# Reading the interface between a minibinder and a CBS domain protein

The starting design is a 66-residue, three-helix minibinder that lays its first two helices against a CBS domain-containing protein from Clostridia.

Target sequence: MDNKPNILHEDLAAALQQMGKVVDVTPEDLLRIFDLTLTEVQKRHQTFCHKEWVREIMKSPVITCTPQTTVEAAARILLEKNIHCLPVVEEGEKLVGIVTESDLLFQFSSEPAGSPVKHLFSRKRVQKPGERIGDIMVKHVTTLHPEDSIKKVIHLMLKHGYGRIPVVDQENILVGIVARKDILQFLR

Starting binder: MSKRERLMSLIKDALRIAERKESEEVIDFAERLIEKYVYVFGGDDEEIERAREELRRIREERRRRQ

In silico complex, binder last:
Amino acid sequence: MDNKPNILHEDLAAALQQMGKVVDVTPEDLLRIFDLTLTEVQKRHQTFCHKEWVREIMKSPVITCTPQTTVEAAARILLEKNIHCLPVVEEGEKLVGIVTESDLLFQFSSEPAGSPVKHLFSRKRVQKPGERIGDIMVKHVTTLHPEDSIKKVIHLMLKHGYGRIPVVDQENILVGIVARKDILQFLR
Amino acid sequence: MSKRERLMSLIKDALRIAERKESEEVIDFAERLIEKYVYVFGGDDEEIERAREELRRIREERRRRQ
Repeated sequence: MDNKPNILHEDLAAALQQMGKVVDVTPEDLLRIFDLTLTEVQKRHQTFCHKEWVREIMKSPVITCTPQTTVEAAARILLEKNIHCLPVVEEGEKLVGIVTESDLLFQFSSEPAGSPVKHLFSRKRVQKPGERIGDIMVKHVTTLHPEDSIKKVIHLMLKHGYGRIPVVDQENILVGIVARKDILQFLR
Repeated sequence: MSKRERLMSLIKDALRIAERKESEEVIDFAERLIEKYVYVFGGDDEEIERAREELRRIREERRRRQ
């Protein structure tokens, strides 16, 4: 038996009307949409069960690469699959890292001579030189589990600015991925 | 294959994919690759100028179809 929320299309429409016109949905907008939609359900005097699990919205199989993948090969994967980040896995689909479009673009750079030193206090992202994904990937990956709530997903996206978050099982095996758009599709 | 040649090859692949997929995100990625090329190697290259023209054409055709 499905534990799908009792959300009607009209609840989402009412919530969206309160927000006005939204061209590009931010994590803050998603949180507001989600909360407003649940409020509309409650106005209809319905008991809302908060079993909105990540597994209900995650996509699988996940498009991945390995630590041995070259930067150019990873960029082609991002382009061909129309995605902006790539989980990095080893044998058995064990998650070991993540790379983004920006990480790959950095690898084509060389530092120009005489560049202004305007980045002395900008230390939010340490990008490493390398030709293989294993050399440049981010190893501390923010992840979800299939039983996590959708609200947790929105919070993590807000906190970290991610558009997508990998989903792993208890053994750190990659089982899915959630994007911002998947949350909106769930509410429809 | 030099770094310049590898990036140009990737730009050409990105433009082919952008035209086929009709995706704004792929078009934006192709533009960022072109911008990176110009930043590193300069913009007075016939290949990169053709790439910029091709990107512009792909964008115009997408706008017309919206």

Binder residues L7, L10, A14, I17, F29 and L33 cover a hydrophobic target patch formed by A75, L78, L79, L105 and F108. Around it, binder R6, D13, R20 and R32 form salt bridges with target E72, R76, E80 and E101, respectively. Throughout, residues numbered above 66 belong to the target, and the others to the binder.

All structures and outcomes here come from computation, and no affinity has been measured. Each candidate is built from, and compared with, the best design so far, called the template.

## Candidate 1: R to K at position 20, K to I at 21, K to M at 36

R20 pairs with target E80, loop residue K21 hydrogen-bonds to E80's backbone, and K36 in helix 2 rests on L105, F108 and S109. What happens when all three change?

Result: Predicted binding is weaker. No reliable pose emerges, so disruption around E80 is only a possible cause.

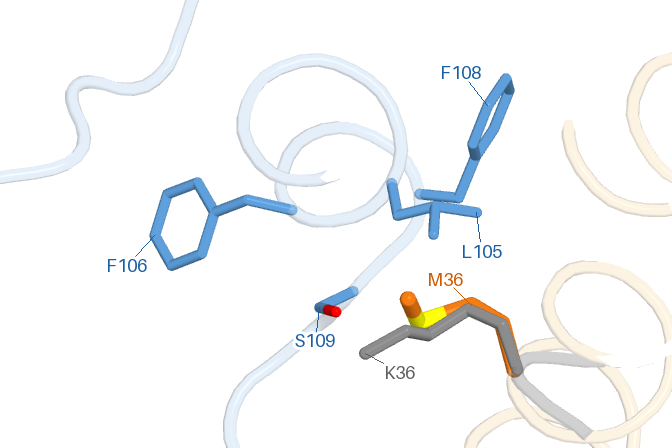
K to M at position 36, overlaid on the template's pose, with the old side chain gray, the new one orange, and target L105, F106, F108 and S109 blue. These views use one predicted model apiece and draw its polar contacts as dashes; only those that persist from model to model count as bonds in the text.

## Candidate 2: L to A at position 10, I to Q at 17, R to Y at 32

In helix 1, L10 touches target A75, R76 and F108, and I17 touches L79 and E80. R32 in helix 2 pairs with E101. How do their replacements fare?

Result: This candidate is predicted to bind more weakly, and its placement is uncertain. Losing hydrophobic bulk or the charge facing E101 could each contribute.

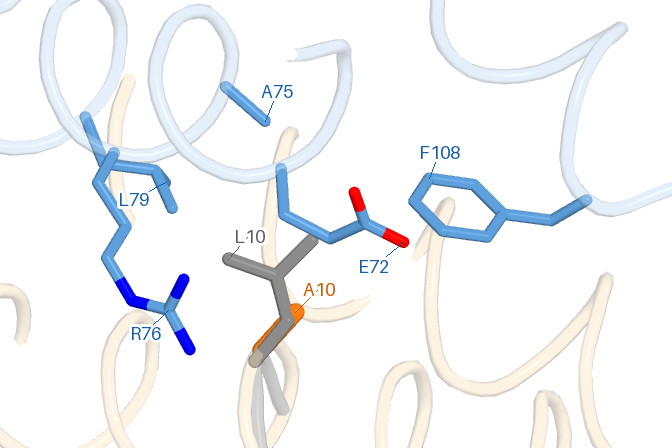
L to A at position 10, overlaid on the template's pose, near target A75, R76 and F108.

## Candidate 3: F to L at position 29, L to W at 33, K to H at 36

Along helix 2, F29 contacts target L78, L79, E101 and L105, L33 meets L105, and K36 lies against L105, F108 and S109. What does reshaping this face do?

Result: Predicted binding is much stronger, and this becomes the template. L29 touches L79 and E101, while W33 spans A75, E101 and L105 and hydrogen-bonds to E101. H36 hydrogen-bonds to S115 and the L105 backbone, and reaches V117 and F121. Moving the large ring one helical turn may improve the fit, but no edit can be credited alone.

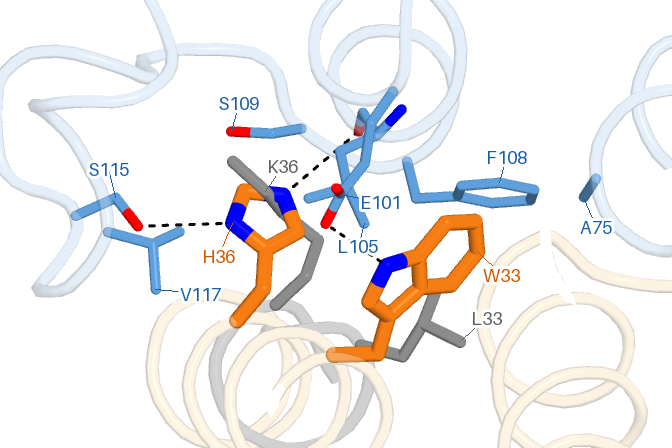
K to H at position 36 and L to W at position 33, with target A75, E101, L105 and S115.

## Candidate 4: V to L at position 26, R to Y at 32, Y to H at 39

In the new template, V26 touches target N82, and R32 pairs with E101 while contacting V117 and L120. Y39 hydrogen-bonds to the E111 backbone and lies along G114, S115 and P116. How does this set of helix 2 edits compare?

Result: It is expected to reduce affinity sharply. Without a dependable pose the cause is unclear, although both candidates carrying Y32 give up a charge suited to E101.

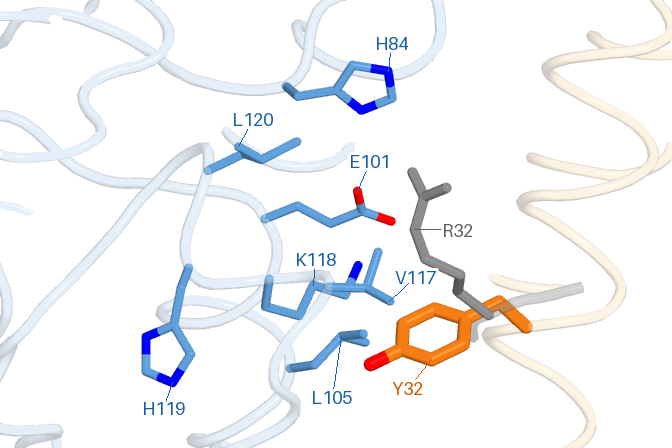
R to Y at position 32, near target H84, E101, V117 and L120.

## Candidate 5: E to T at position 25

E25, early in helix 2, rests against target N82. What follows from a shorter, uncharged side chain?

Result: The candidate is predicted to bind more tightly, so T25 joins the template. It contacts N82, I83 and H84, while L29 gains H84 and W33 gains L79. Compact threonine may let the helix settle better against this target loop.

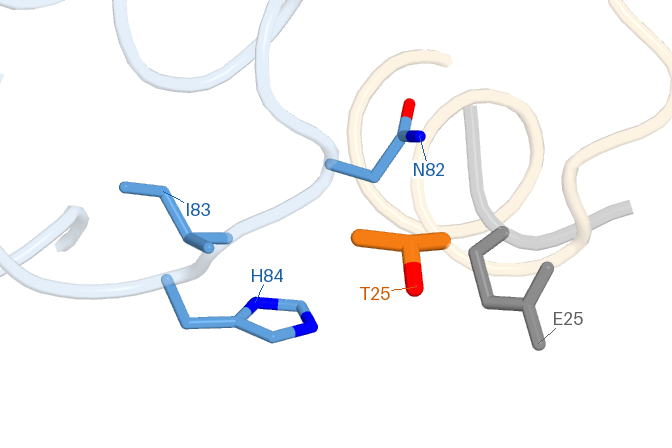
E to T at position 25, beside target N82, I83 and H84.

## Candidate 6: F to H at position 41

F41, late in helix 2, only grazes target F108. Does a more polar ring matter?

Result: Predicted binding is far weaker, even though H41 hydrogen-bonds to the F108 backbone. The contacts do not explain the drop; phenylalanine may supply useful hydrophobic cover or support the binder's fold.

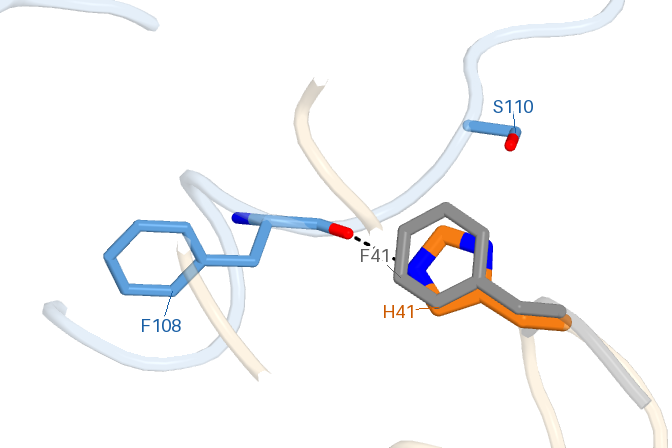
F to H at position 41, with target F108 and S110.

## Candidate 7: T to L at position 25, V to T at 26, W to F at 33

T25 lies along target N82, I83 and H84, and V26 touches L79. W33 covers A75, L79 and L105 and hydrogen-bonds to E101. What is the combined effect?

Result: A large loss of affinity is expected. L25 keeps the same neighbors, and T26 hydrogen-bonds to N82 and the L79 backbone, but F33 reaches only L79 and L105. Placing a hydroxyl beside hydrophobic L79 may be costly, though the edits cannot be separated.

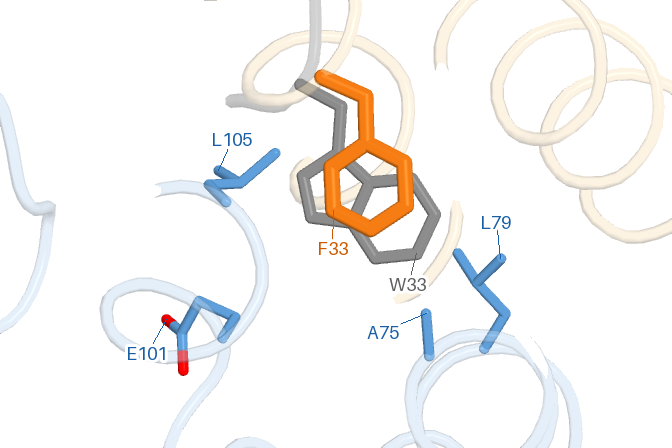
W to F at position 33, among target A75, L79, E101 and L105.

## Candidate 8: L to F at position 29, W to F at 33, R to Y at 62

L29 contacts target L78, L79, H84 and E101, next to W33 on A75, L79, E101 and L105. R62 in helix 3 has no lasting target contact. Which way does the prediction move?

Result: This design is predicted to bind much more weakly. F29 trades L78 for I83, F33 loses E101, and Y62 stays unengaged. Phenylalanine may fit position 29 less well, but the other edits could also matter.

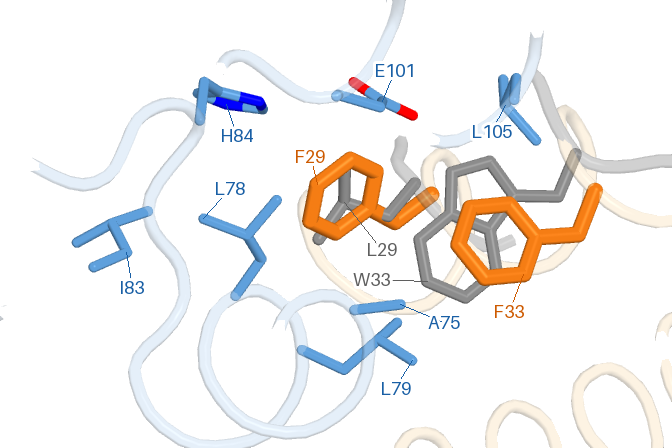
L to F at position 29 and W to F at position 33, with target L78, L79, I83 and E101.

## Candidate 9: S to Q at position 23

S23, in the loop between helices 1 and 2, hydrogen-bonds to target N82. How does a longer polar residue behave?

Result: Predicted binding is much weaker. Q23 hardly reaches N82, although T25 now hydrogen-bonds to it. Serine's short reach probably suits this turn better.

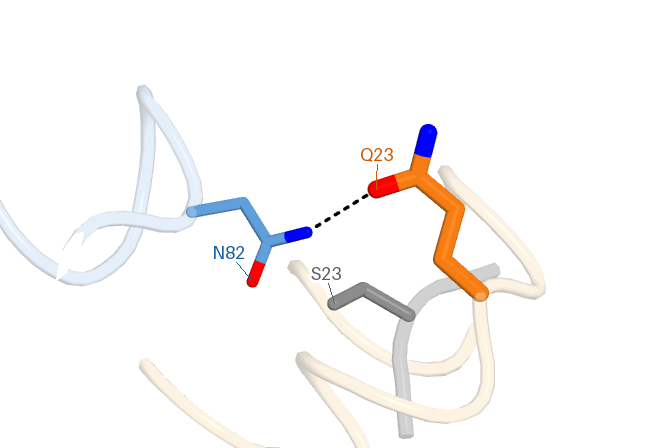
S to Q at position 23, beside target N82.

## Candidate 10: V to N at position 40

V40 in helix 2 sits against target S109. What does an amide do here?

Result: The edit is expected to enhance affinity and is carried forward. N40 keeps the S109 contact and hydrogen-bonds to S110's backbone and side chain, while H36 and F41 settle onto F108. Asparagine likely satisfies polar loop groups that valine cannot.

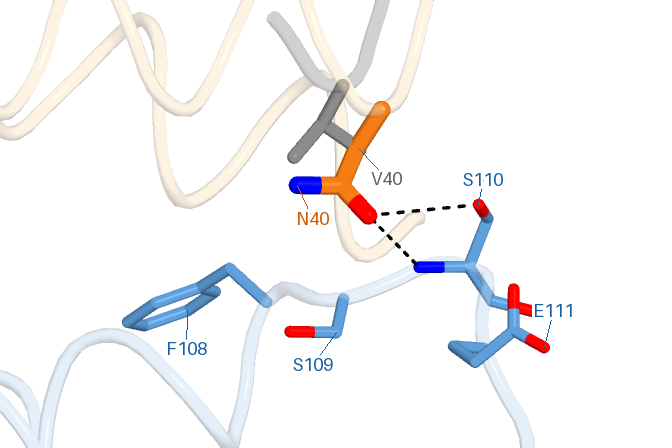
V to N at position 40, with target F108, S109, S110 and E111.

## Candidate 11: S to D at position 9, D to L at 13, T to E at 25

In helix 1, S9 brushes target R76 and D13 forms a salt bridge with it. T25 touches N82. What comes of relocating the negative charge?

Result: Weaker binding is predicted. D9 finds no steady partner, L13 rests on R76 and L79, and E25 still touches N82. The lost salt bridge and the reversal of the earlier threonine edit are both plausible causes.

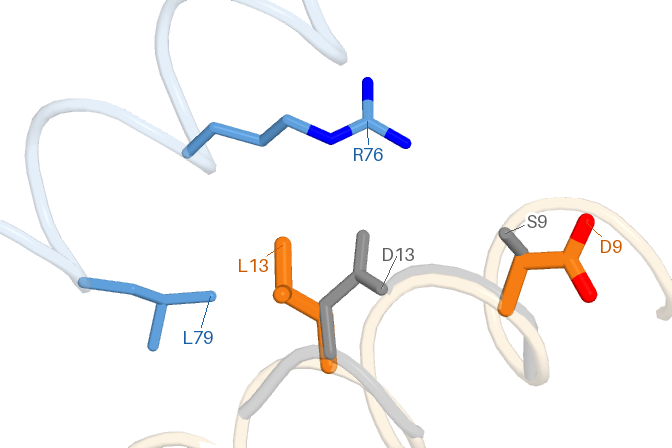
D to L at position 13 and S to D at position 9, near target R76 and L79.

## Candidate 12: R to E at position 4, E to D at 35, E to R at 49

These residues sit in helices 1, 2 and 3, respectively, and none consistently touches the target. Do the edits register?

Result: Predicted binding is essentially unchanged, and the template stays. The replacements also make no steady contact, which probably explains the tolerance.

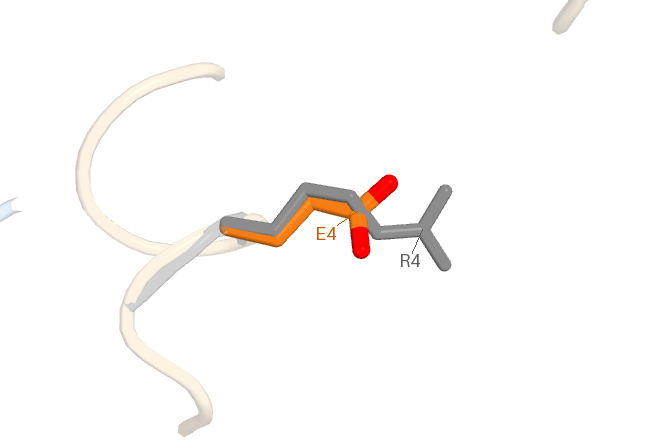
R to E at position 4, with no target residue close enough to draw.

## Candidate 13: W to F at position 33

W33 contacts target A75, L79 and L105 and hydrogen-bonds to E101. What happens when it alone changes?

Result: Predicted affinity is about the same, and the template keeps W33. F33 retains only L79 and L105, suggesting that covering these leucines matters more than bonding to E101. The losses in candidates 7 and 8 therefore probably involve their other edits, although their template lacks N40.

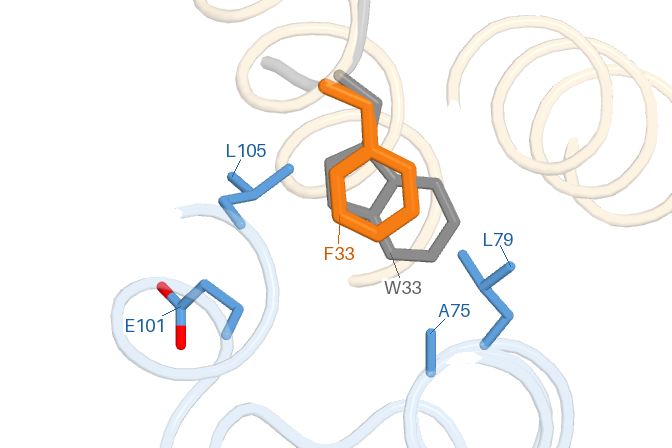
W to F at position 33, facing target A75, L79, E101 and L105.

## Candidate 14: R to N at position 6

R6 in helix 1 forms salt bridges with target E72 and E131 and leans on F108. How does asparagine compare?

Result: The candidate is predicted to bind far more weakly. N6 still touches F108 but engages neither glutamate, so arginine's charge and reach appear important.

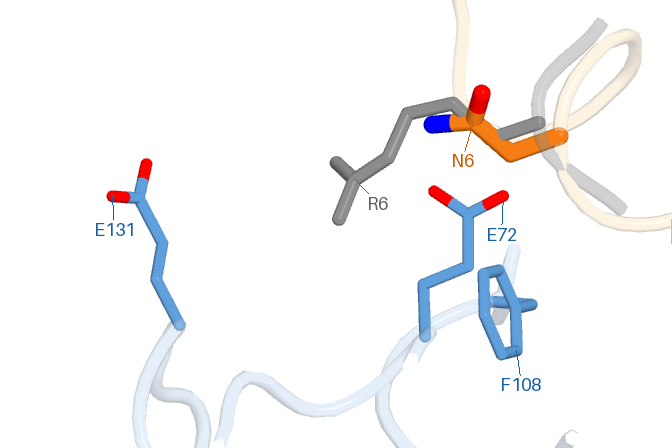
R to N at position 6, with target E72, F108 and E131.

## Candidate 15: V to M at position 26

V26 rests on target L79. What does a longer hydrophobic side chain change?

Result: Predicted binding is weaker. M26 touches both L79 and N82, but K21 loses its hydrogen bond to N82 and L29 leaves L78. The extra bulk may displace its neighbors.

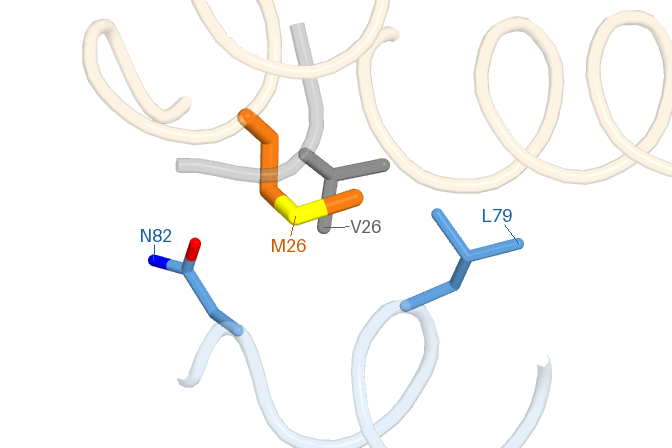
V to M at position 26, beside target L79 and N82.

## Candidate 16: D to A at position 13, L to F at 29, F to Y at 41

D13 pairs with target R76, L29 contacts L78, L79, H84 and E101, and F41 meets F108. Where do these edits lead?

Result: They are expected to reduce affinity. A13 only skims R76 and L79, F29 adds N82, and Y41 touches S110 and hydrogen-bonds to the F108 backbone. Losing the salt bridge may contribute, but each position also changes in an earlier candidate with weaker predicted binding.

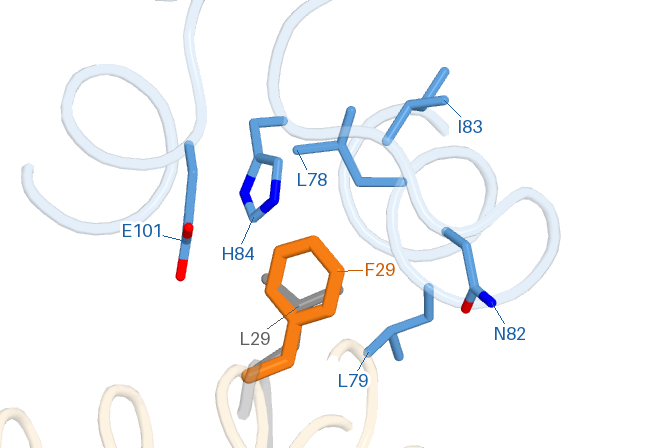
L to F at position 29, among target L78, L79, N82, H84 and E101.

## The final design and what the target favors

The best design is candidate 10, which carries T25, L29, W33, H36 and N40. It has a confidently modelled interface and is predicted to bind much more tightly than the start.

Final binder: MSKRERLMSLIKDALRIAERKESETVIDLAERWIEHYVYNFGGDDEEIERAREELRRIREERRRRQ

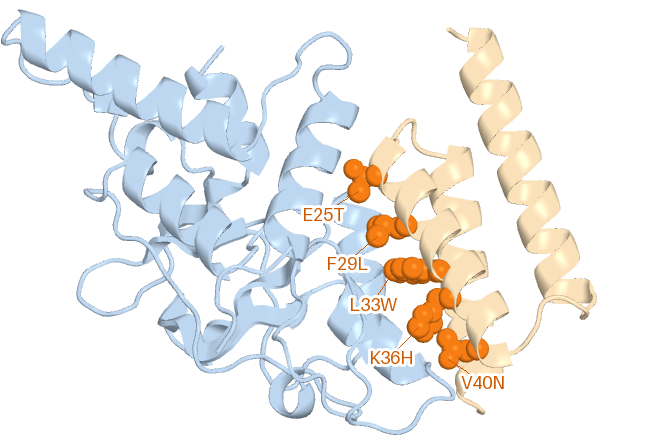
The final complex, with the target pale blue, the binder pale orange, and side chains that differ from the start as orange spheres.

The predictions favor hydrophobic cover over target A75, L79, L105 and F108, supplied by binder L7, L10, I17, L29, F41 and either W or F at position 33. Around that patch they favor complementary charges, most clearly R6 facing E72 and E131. The case for D13, R20 and R32, like that for L10, I17, L29 and H36, rests on combined edits. Against the target's loops, they favor compact polar residues: S23 and T25 near N82, and N40 near S110.

They disfavor removing paired charges, lengthening the side chains at positions 23 and 26, and placing a polar ring at position 41. An added hydrogen bond does not by itself mean stronger predicted binding.